The starting design was a nanobody directed against a bacterial cyclic nucleotide-binding domain-containing protein.

Target sequence: MASTKAQLNSLKNVPLFSACSKRDLERVAKATDEITMTAGSIVIDQGDMGREAFIILKGEVTIKRNNRQIATLSDGDVVGELSLLDHGPRTASVTCATDCTLLVIDHRRFINVLDEVPSIAHKLMGSLAARIRIMDRTYTG

Starting nanobody: QLQLVESGGGLVQAGGSMRLSCAASRNIEGYVVGWHRQAPGKQRELVAKIYDDEPYYADSVKGRFTISRDNTKNTVYLQMNSLKVEDTAVYYCAAVLDFSSHTYWGQGTQVTVSS

Structure prediction before any mutation:
């Protein structure tokens, strides 16, 4: 159970779960599987139809599009969640830059978490709304 | 996680100039970075954004404000000239990656323009 306690502490630092109670974090942790991957491993391959999202508990990943590195992400970041929402293909690849510890959640479990823990859905909607305003070329304020 | 820290705010007289900086903890080359502001009692509004060195501005600041990016310093700047009292607000830096649903926000820096 020490790993479950460590998972709860790490999940609290994920912005999507920052408003979660301890019991809600336990629901999130129960919906995930923990995996480890070595540096160089591919987590998400561009173009695949993704059915999973990944929460980075420890380590760094690089985001590549068309073989160009466009970002790095690390502890507390989530990848692959947009494909769960729109059922679209992966628009970039995610590769471990270091050894990584990840939590994996599939589409069905992710939807169930959103249904059971409204605070997560509210955080997600707020972040998406802000994203739309920033990303939309016609939106200026 | 990406962290953003704004600096450069303060008190300035109307007609004056000020430069804000948004320092990122990691390379932000692939991000869309925007400056937002919130005046007391008002909704937060996008002032300027930059993606792939292409800037966009709100009508209220066009010709007065310039956004720029220095990827070697992981920093985005907002040069504000010809400042008006109505530019008084807390200014926030935000960044988004089109691959991610999350929006990263800084803590904000106060800009006060006195007449």
């Amino acid at each position: 159970m020490a790993s479950t306690k460590a998972q709860l502490n790490s999940l609290k630092n994920v912005p999507l779960f920052s408003a979660c109670s301890k019991r809600d974090l336990e629901r999130v942790a129960k919906a995930t599987d923990e995996i480890t991957m070595t540096a160089g491993s591919i987590v998400i391959d561009q173009g695949d139809m993704g059915r999973e999202a990944f929460i980075i508990l420890k380590g760094e990943v690089t985001i590549k599009r068309n073989n160009r590195q466009i970002a790095t992400l690390s502890d507390g970041d989530v990848v692959g969640e947009l494909s769960l929402l729109d059922h679209g293909p992966r628009t970039a690849s995610v590769t471990c830059a270091t050894d990584c510890t990840l939590l994996v959640i599939d589409h069905r479990r992710f939807i169930n978490v959103l249904d059971e823990v409204p605070s997560i859905a509210h955080k997600l909607m707020g972040s998406l709304a802000a994203r739309i305003r920033i990303m939309d070329r016609t939106y200026t304020g | 996680q990406l962290q953003l820290v704004e600096s450069g705010g303060g008190l300035v007289q109307a007609g004056g100039s000020m430069r804000l900086s948004c320092a990122a903890s990691r390379n932000i080359e692939g991000y869309v970075v925007g400056w937002h502001r919130q005046a007391p009692g008002k909704q937060r509004e996008l002032v300027a954004k930059i993606y792939d060195d292409e800037p966009y501005y709100a009508d209220s600041v066009k010709g007065r404000f310039t956004i720029s990016r220095d990827n070697t310093k992981n920093t985005v700047y907002l040069q504000m000239n010809s400042l008006k009292v109505e530019d008084t607000a807390v200014y926030y830096c935000a960044a988004v990656l089109d691959f991610s649903s999350h929006t990263y926000w800084g803590q904000g820096t106060q800009v006060t323009v006195s007449s």

Residues are numbered sequentially along each chain, not by an antibody scheme. All structures and effects here were predicted by computer, with no assay behind them.

The binder's CDR3 supplied much of the interface. Its Asp98 formed a salt bridge with target Arg65, its Phe99 lay against target Ile63, Val79, Ala92 and Val94, and its residues 100, 101 and 103 hydrogen-bonded to the target helix carrying Ser127 and Arg131. CDR1 met the target strand around Ile70, while CDR2 and the framework reached target Ile134.

## Design 1: position 100

Changing binder Ser100 to Thr was expected to enhance affinity, and the edit was kept. The backbone hydrogen bond to target Arg131 remained, and neighbouring Phe99 gained contact with target Thr91. Threonine's branched side chain may have steadied the loop.

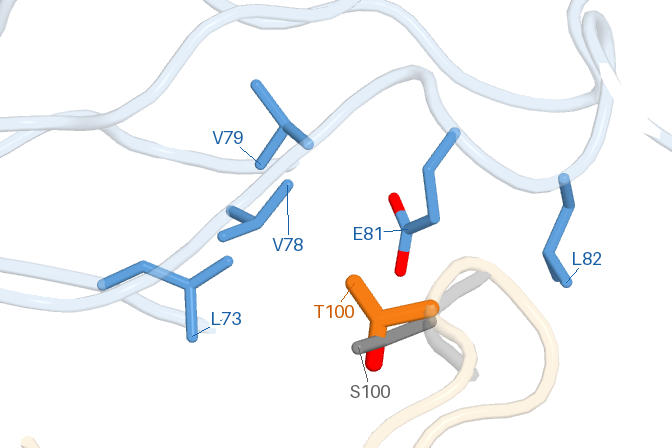
Ser100 to Thr, with the old side chain in gray, the new in orange, and target residues including Val79, Glu81 and Leu82 in blue. Dashes in these pictures mark polar contacts in a single prediction; the text follows the consensus of the predictions, so the two can differ.

## Design 2: positions 98 and 99

Binder Asp98 to Leu with Phe99 to Pro was expected to reduce affinity sharply relative to the best design so far. The binder could no longer be placed reliably, so its new contacts were unknown. The edits removed both the charge facing target Arg65 and the ring against the hydrophobic patch, and either loss could have mattered.

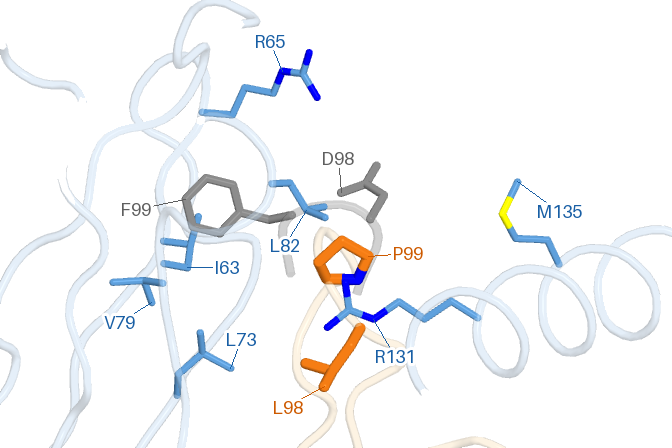
Asp98 to Leu and Phe99 to Pro, with target Ile63, Arg65, Val79 and Arg131.

## Design 3: position 30

A large drop in predicted affinity followed the edit of binder Gly30 to Val. Glycine had made a backbone-to-backbone hydrogen bond with target Ile70, whereas the variant had no dependable placement. This close approach may need glycine's small size or flexibility.

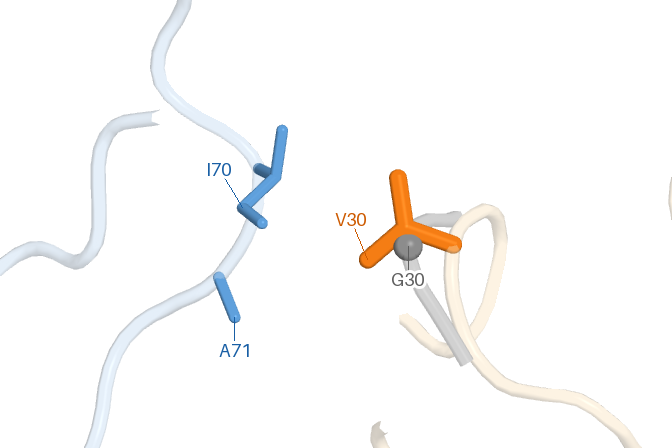
Gly30 to Val, with target Ile70 and Ala71.

## Design 4: positions 99 and 102

Together, binder Phe99 to Gly and His102 to Ile were expected to reduce affinity greatly. Phenylalanine had covered the hydrophobic patch, and histidine had rested on target Pro15. The new complex was uncertain. Uncovering the patch was a plausible cost, but could not be separated from losing the histidine.

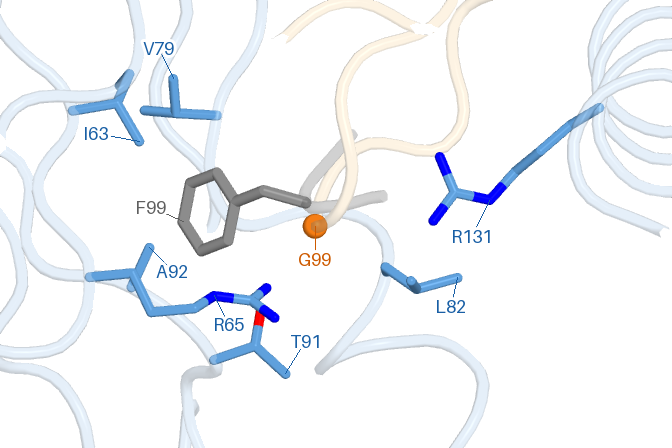
Phe99 to Gly, with target Ile63, Val79, Thr91 and Ala92.

## Design 5: positions 30 and 101

Pairing binder Gly30 to Val with Ser101 to Asn gave much lower expected affinity and no clear binding mode. Serine had hydrogen-bonded to target Glu81 and Ser127. Because the valine was damaging alone, this design said little about asparagine.

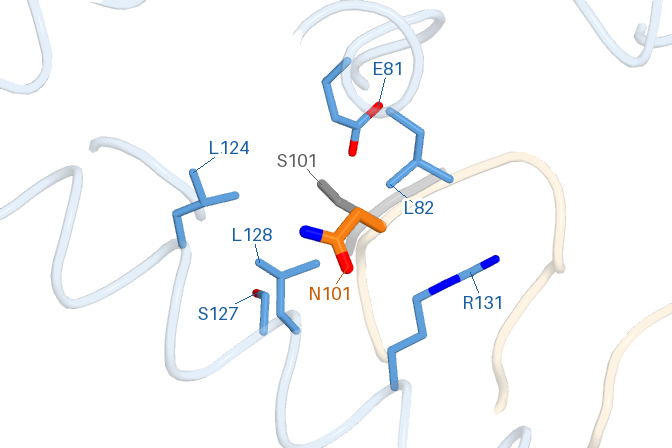
Ser101 to Asn, with target Glu81, Leu82, Ser127 and Leu128.

## Design 6: positions 29 and 99

With binder Glu29 to Asp and Phe99 to Leu, predicted affinity fell steeply, and the interface could not be modelled with confidence. Glu29 had formed a salt bridge with target Arg68. Both edits preserved chemical character, but aspartate may have fallen short of the arginine, or leucine may have covered the hydrophobic patch less fully.

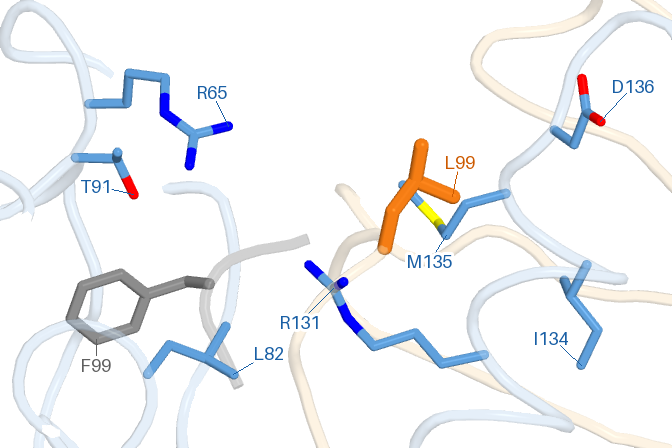
Phe99 to Leu, overlaid on the earlier pose, with target Arg65, Leu82, Thr91 and Arg131.

## Design 7: position 102

On its own, binder His102 to Tyr was expected to reduce affinity severely. Histidine had touched target Pro15, and no trustworthy arrangement emerged for tyrosine. The larger ring may not have fitted there.

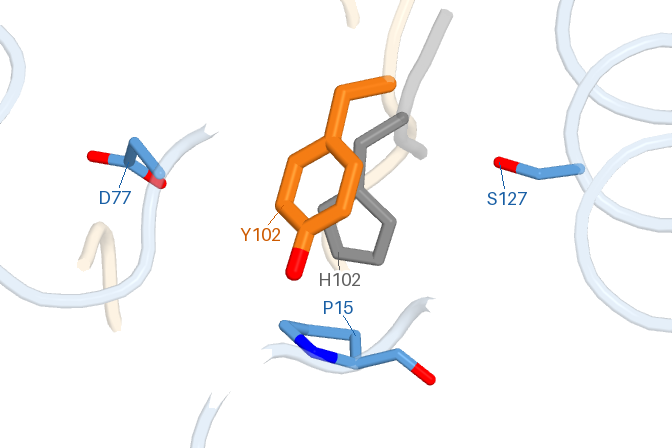
His102 to Tyr, overlaid on the earlier pose, with target Pro15, Asp77 and Ser127.

## Design 8: positions 26 and 103

Binder Arg26 to Ser and Thr103 to Val were jointly expected to enhance affinity, and both were carried forward. Threonine had hydrogen-bonded to target Ser127 and touched Ala130. Valine instead lay against target Ala130, Arg131 and Ile134, a helix face that plausibly suited a nonpolar group.

Arg26 had made a salt bridge with target Glu60 and hydrogen bonds to Thr72 and Ser74, whereas serine only grazed Thr72. Binder Ser101 also lost contact with target Leu82 and Leu128. Better packing on the helix may have outweighed these losses, though neither edit was tried alone.

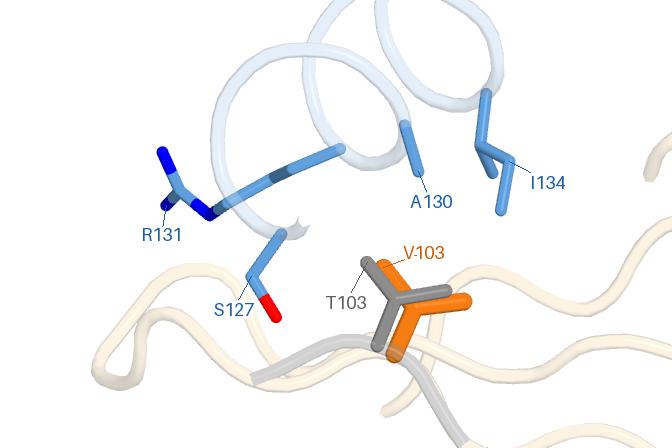
Thr103 to Val, with target Ser127, Ala130, Arg131 and Ile134.

## Design 9: positions 31 and 100

Expected affinity dropped far below that of the best design so far with binder Tyr31 to Val and Thr100 to Trp. Tyrosine had contacted target Ala71, and threonine's backbone had bonded to target Arg131. The variant's position was unresolved. Tryptophan may have crowded the loop, or valine may have been a poor substitute for the ring.

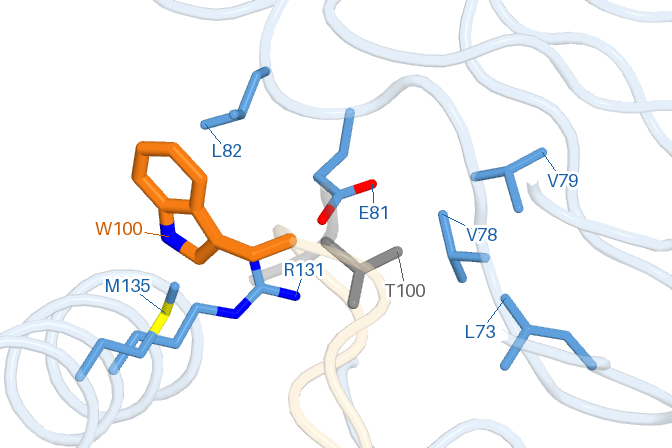
Thr100 to Trp, with target Leu73, Val79, Leu82 and Arg131.

## Design 10: positions 98 and 103

Editing binder Asp98 to Asn and Val103 to Pro was expected to reduce affinity markedly, and left no reliable complex. Asparagine lacks the charge that paired with target Arg65, while proline restricts the backbone and could have disturbed packing on the target helix. Their shares of the loss remained unknown.

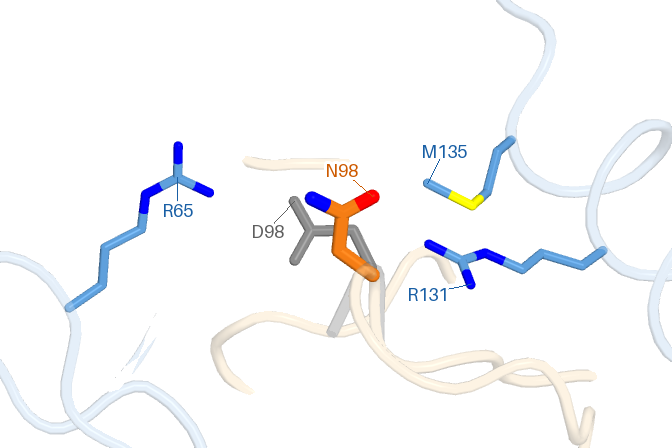
Asp98 to Asn, with target Arg65, Arg131 and Met135.

## Design 11: positions 101 and 103

Binder Ser101 to Trp plus Val103 to Tyr brought a large predicted loss of affinity. Serine had bonded to target Glu81, and valine had lain along the helix. The new contacts could not be established, but one or both aromatic rings may have been too bulky.

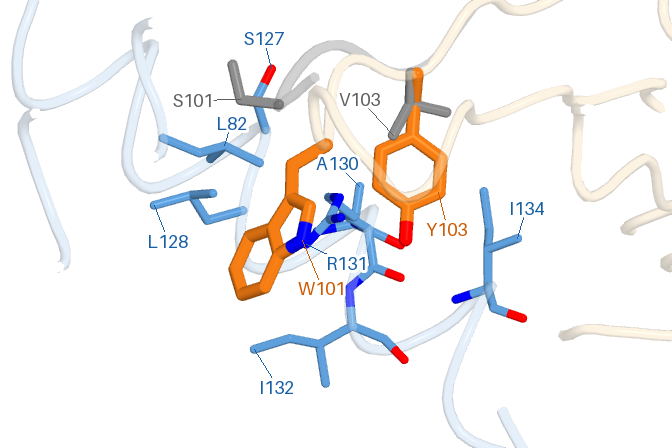
Ser101 to Trp and Val103 to Tyr, overlaid on the earlier pose, with target Leu82, Leu128, Ala130 and Ile134.

## Design 12: positions 32 and 101

The combination of binder Val32 to Tyr and Ser101 to Thr was expected to enhance affinity, making this the best design so far. Threonine kept serine's hydrogen bonds to target Glu81 and added packing against Leu82, Leu124 and Leu128. Its hydroxyl and methyl groups seemed to suit an acid bordered by leucines.

Binder position 32 shifted its contact from target Ile134 to Met135. Elsewhere, binder Lys49 traded a hydrogen bond to the backbone of target Met135 for one to that of Arg133, and binder Val103 lost contact with target Ile134. Either edit could have driven the gain.

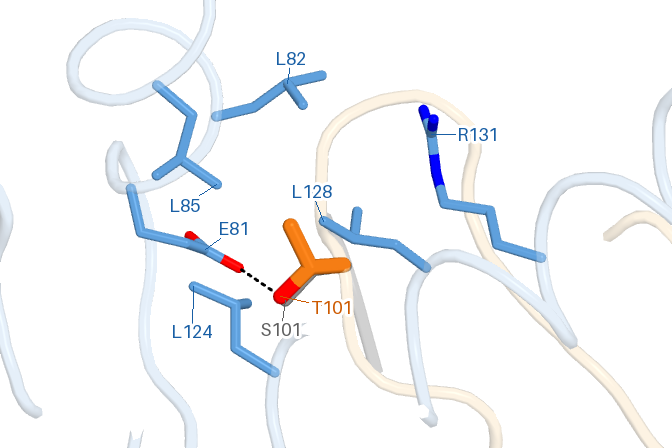
Ser101 to Thr, with target Glu81, Leu82, Leu124 and Leu128.

## Design 13: positions 32 and 34

Changing binder Tyr32 to Arg and Gly34 to Ser was expected to reduce affinity greatly. Tyrosine had rested on target Met135, and glycine had just brushed target Ile134. No convincing placement remained, perhaps because this hydrophobic surface disfavoured a charge or left little room for serine.

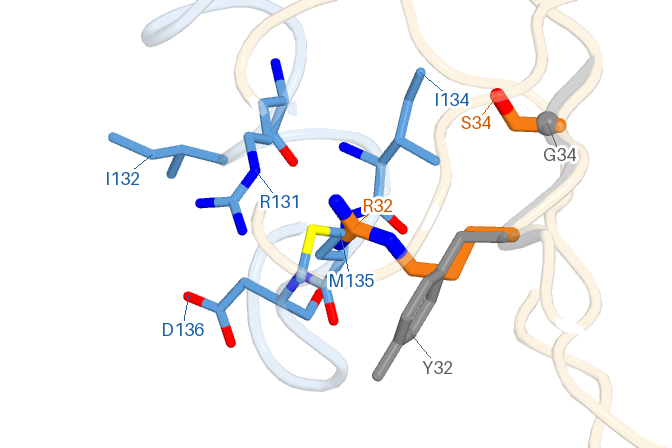
Tyr32 to Arg and Gly34 to Ser, overlaid on the earlier pose, with target Arg131, Ile134 and Met135.

## Design 14: positions 94 and 97

Predicted affinity was much lower after binder Ala94 to Leu and Leu97 to Glu, and the binding geometry became uncertain. Alanine had only skimmed target Ile134, while Leu97 had packed against target Ala71. Extra bulk at the first site or a charge at the second could explain the loss.

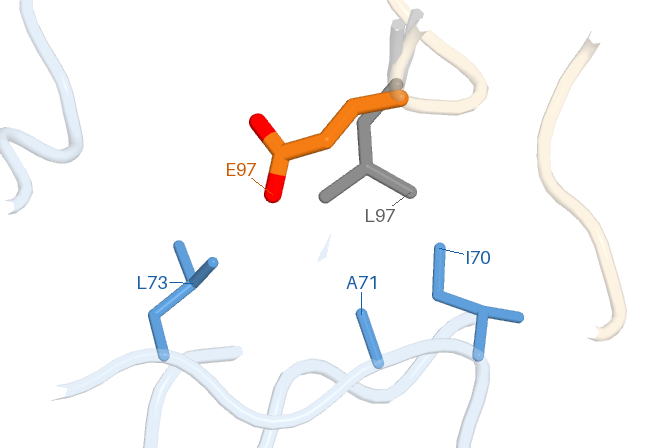
Leu97 to Glu, overlaid on the earlier pose, with target Ile70, Ala71 and Leu73.

## Design 15: position 31

The single edit of binder Tyr31 to Lys was expected to reduce affinity sharply, with no reliable fit to the target. In the best design so far, tyrosine touched target Ala71, Thr72 and Leu73 only lightly, so its contacts did not explain so large an effect. The ring may have helped shape CDR1.

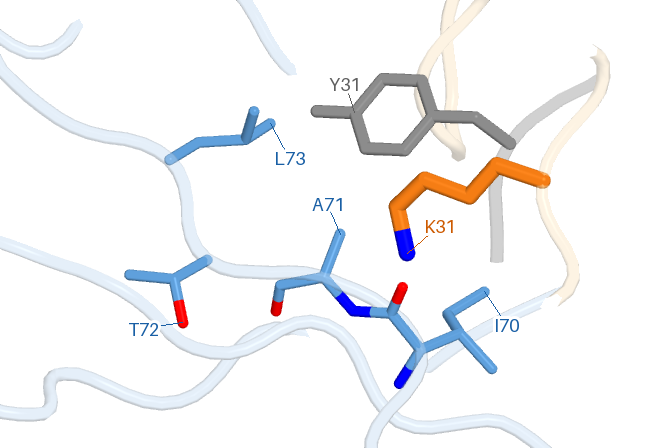
Tyr31 to Lys, overlaid on the earlier pose, with target Ala71, Thr72 and Leu73.

## Design 16: positions 32 and 99

Binder Tyr32 to Phe with Phe99 to Arg cut expected affinity heavily and left the interface undefined. The first edit removed only a hydroxyl from the ring on target Met135. The second put a charge in place of the ring against target Ile63, Val79, Ala92 and Val94, which seemed the likelier cause but was not isolated.

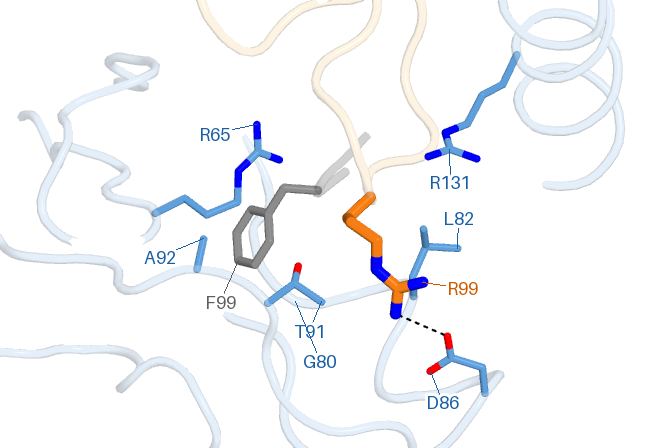
Phe99 to Arg, with target Arg65, Leu82, Thr91 and Ala92.

## Design 17: position 98

Changing binder Asp98 to Ala was expected to reduce affinity by a wide margin. Alanine kept the backbone hydrogen bond to target Arg131 and the contact with Met135, but lost the salt bridge to Arg65. Binder Tyr56 gained a hydrogen bond to target Arg137, and binder Leu97 gained packing against target Ile63 and Ile70, without making up the difference. This pointed to the charge pair as an important anchor.

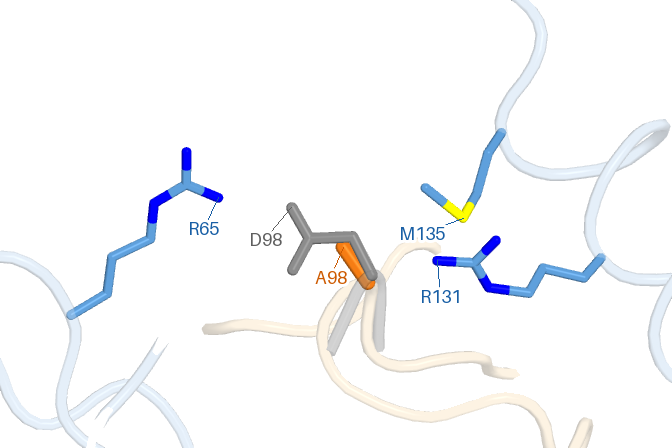
Asp98 to Ala, with target Arg65, Arg131 and Met135.

## Design 18: positions 56 and 97

Binder Tyr56 to Asp and Leu97 to Ile were together expected to enhance affinity, and both were kept. Tyrosine had packed against target Thr140, whereas aspartate only grazed Tyr139. Isoleucine retained leucine's contact with target Ala71, and the backbones of binder Thr101 and Val103 gained hydrogen bonds to target Ser127. CDR3 may have settled better against the helix, though neither edit could be credited alone.

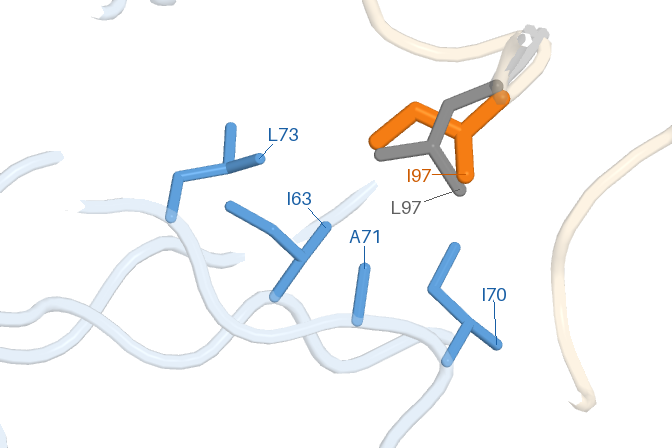
Leu97 to Ile, with target Ile63, Ile70, Ala71 and Leu73.

## The best design and what the target favoured

Design 18 was the best overall, with a confidently modelled interface and much higher expected affinity than the start. It carried Arg26 to Ser, Val32 to Tyr, Tyr56 to Asp, Leu97 to Ile, Ser100 to Thr, Ser101 to Thr and Thr103 to Val.

Final nanobody: QLQLVESGGGLVQAGGSMRLSCAASSNIEGYYVGWHRQAPGKQRELVAKIYDDEPDYADSVKGRFTISRDNTKNTVYLQMNSLKVEDTAVYYCAAVIDFTTHVYWGQGTQVTVSS

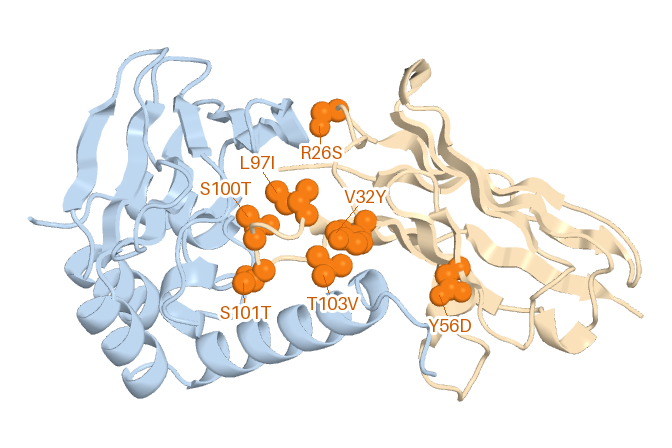
The final complex, with the target in pale blue, the binder in pale orange and side chains that differ from the start as orange spheres.

The predictions favoured a binder anchored through CDR3, with an acid at 98 facing target Arg65 and phenylalanine at 99 on the patch around target Ile63 and Val79, although 99 was only ever edited alongside another position. Around these, they favoured compact, branched side chains: isoleucine at 97, threonine at 100, threonine at 101 between target Glu81 and the leucines, and valine at 103 on the helix. Tyrosine at 32 fitted against target Met135. Of these gains, only that of Thr100 was isolated.

The predictions also favoured keeping binder Gly30, Tyr31 and His102, where each lone replacement was costly. They argued against removing the charge at 98 and, on the weaker evidence of paired edits, against proline at 99 or 103, large rings at 100, 101 or 103, and charged side chains at 32, 97 or 99.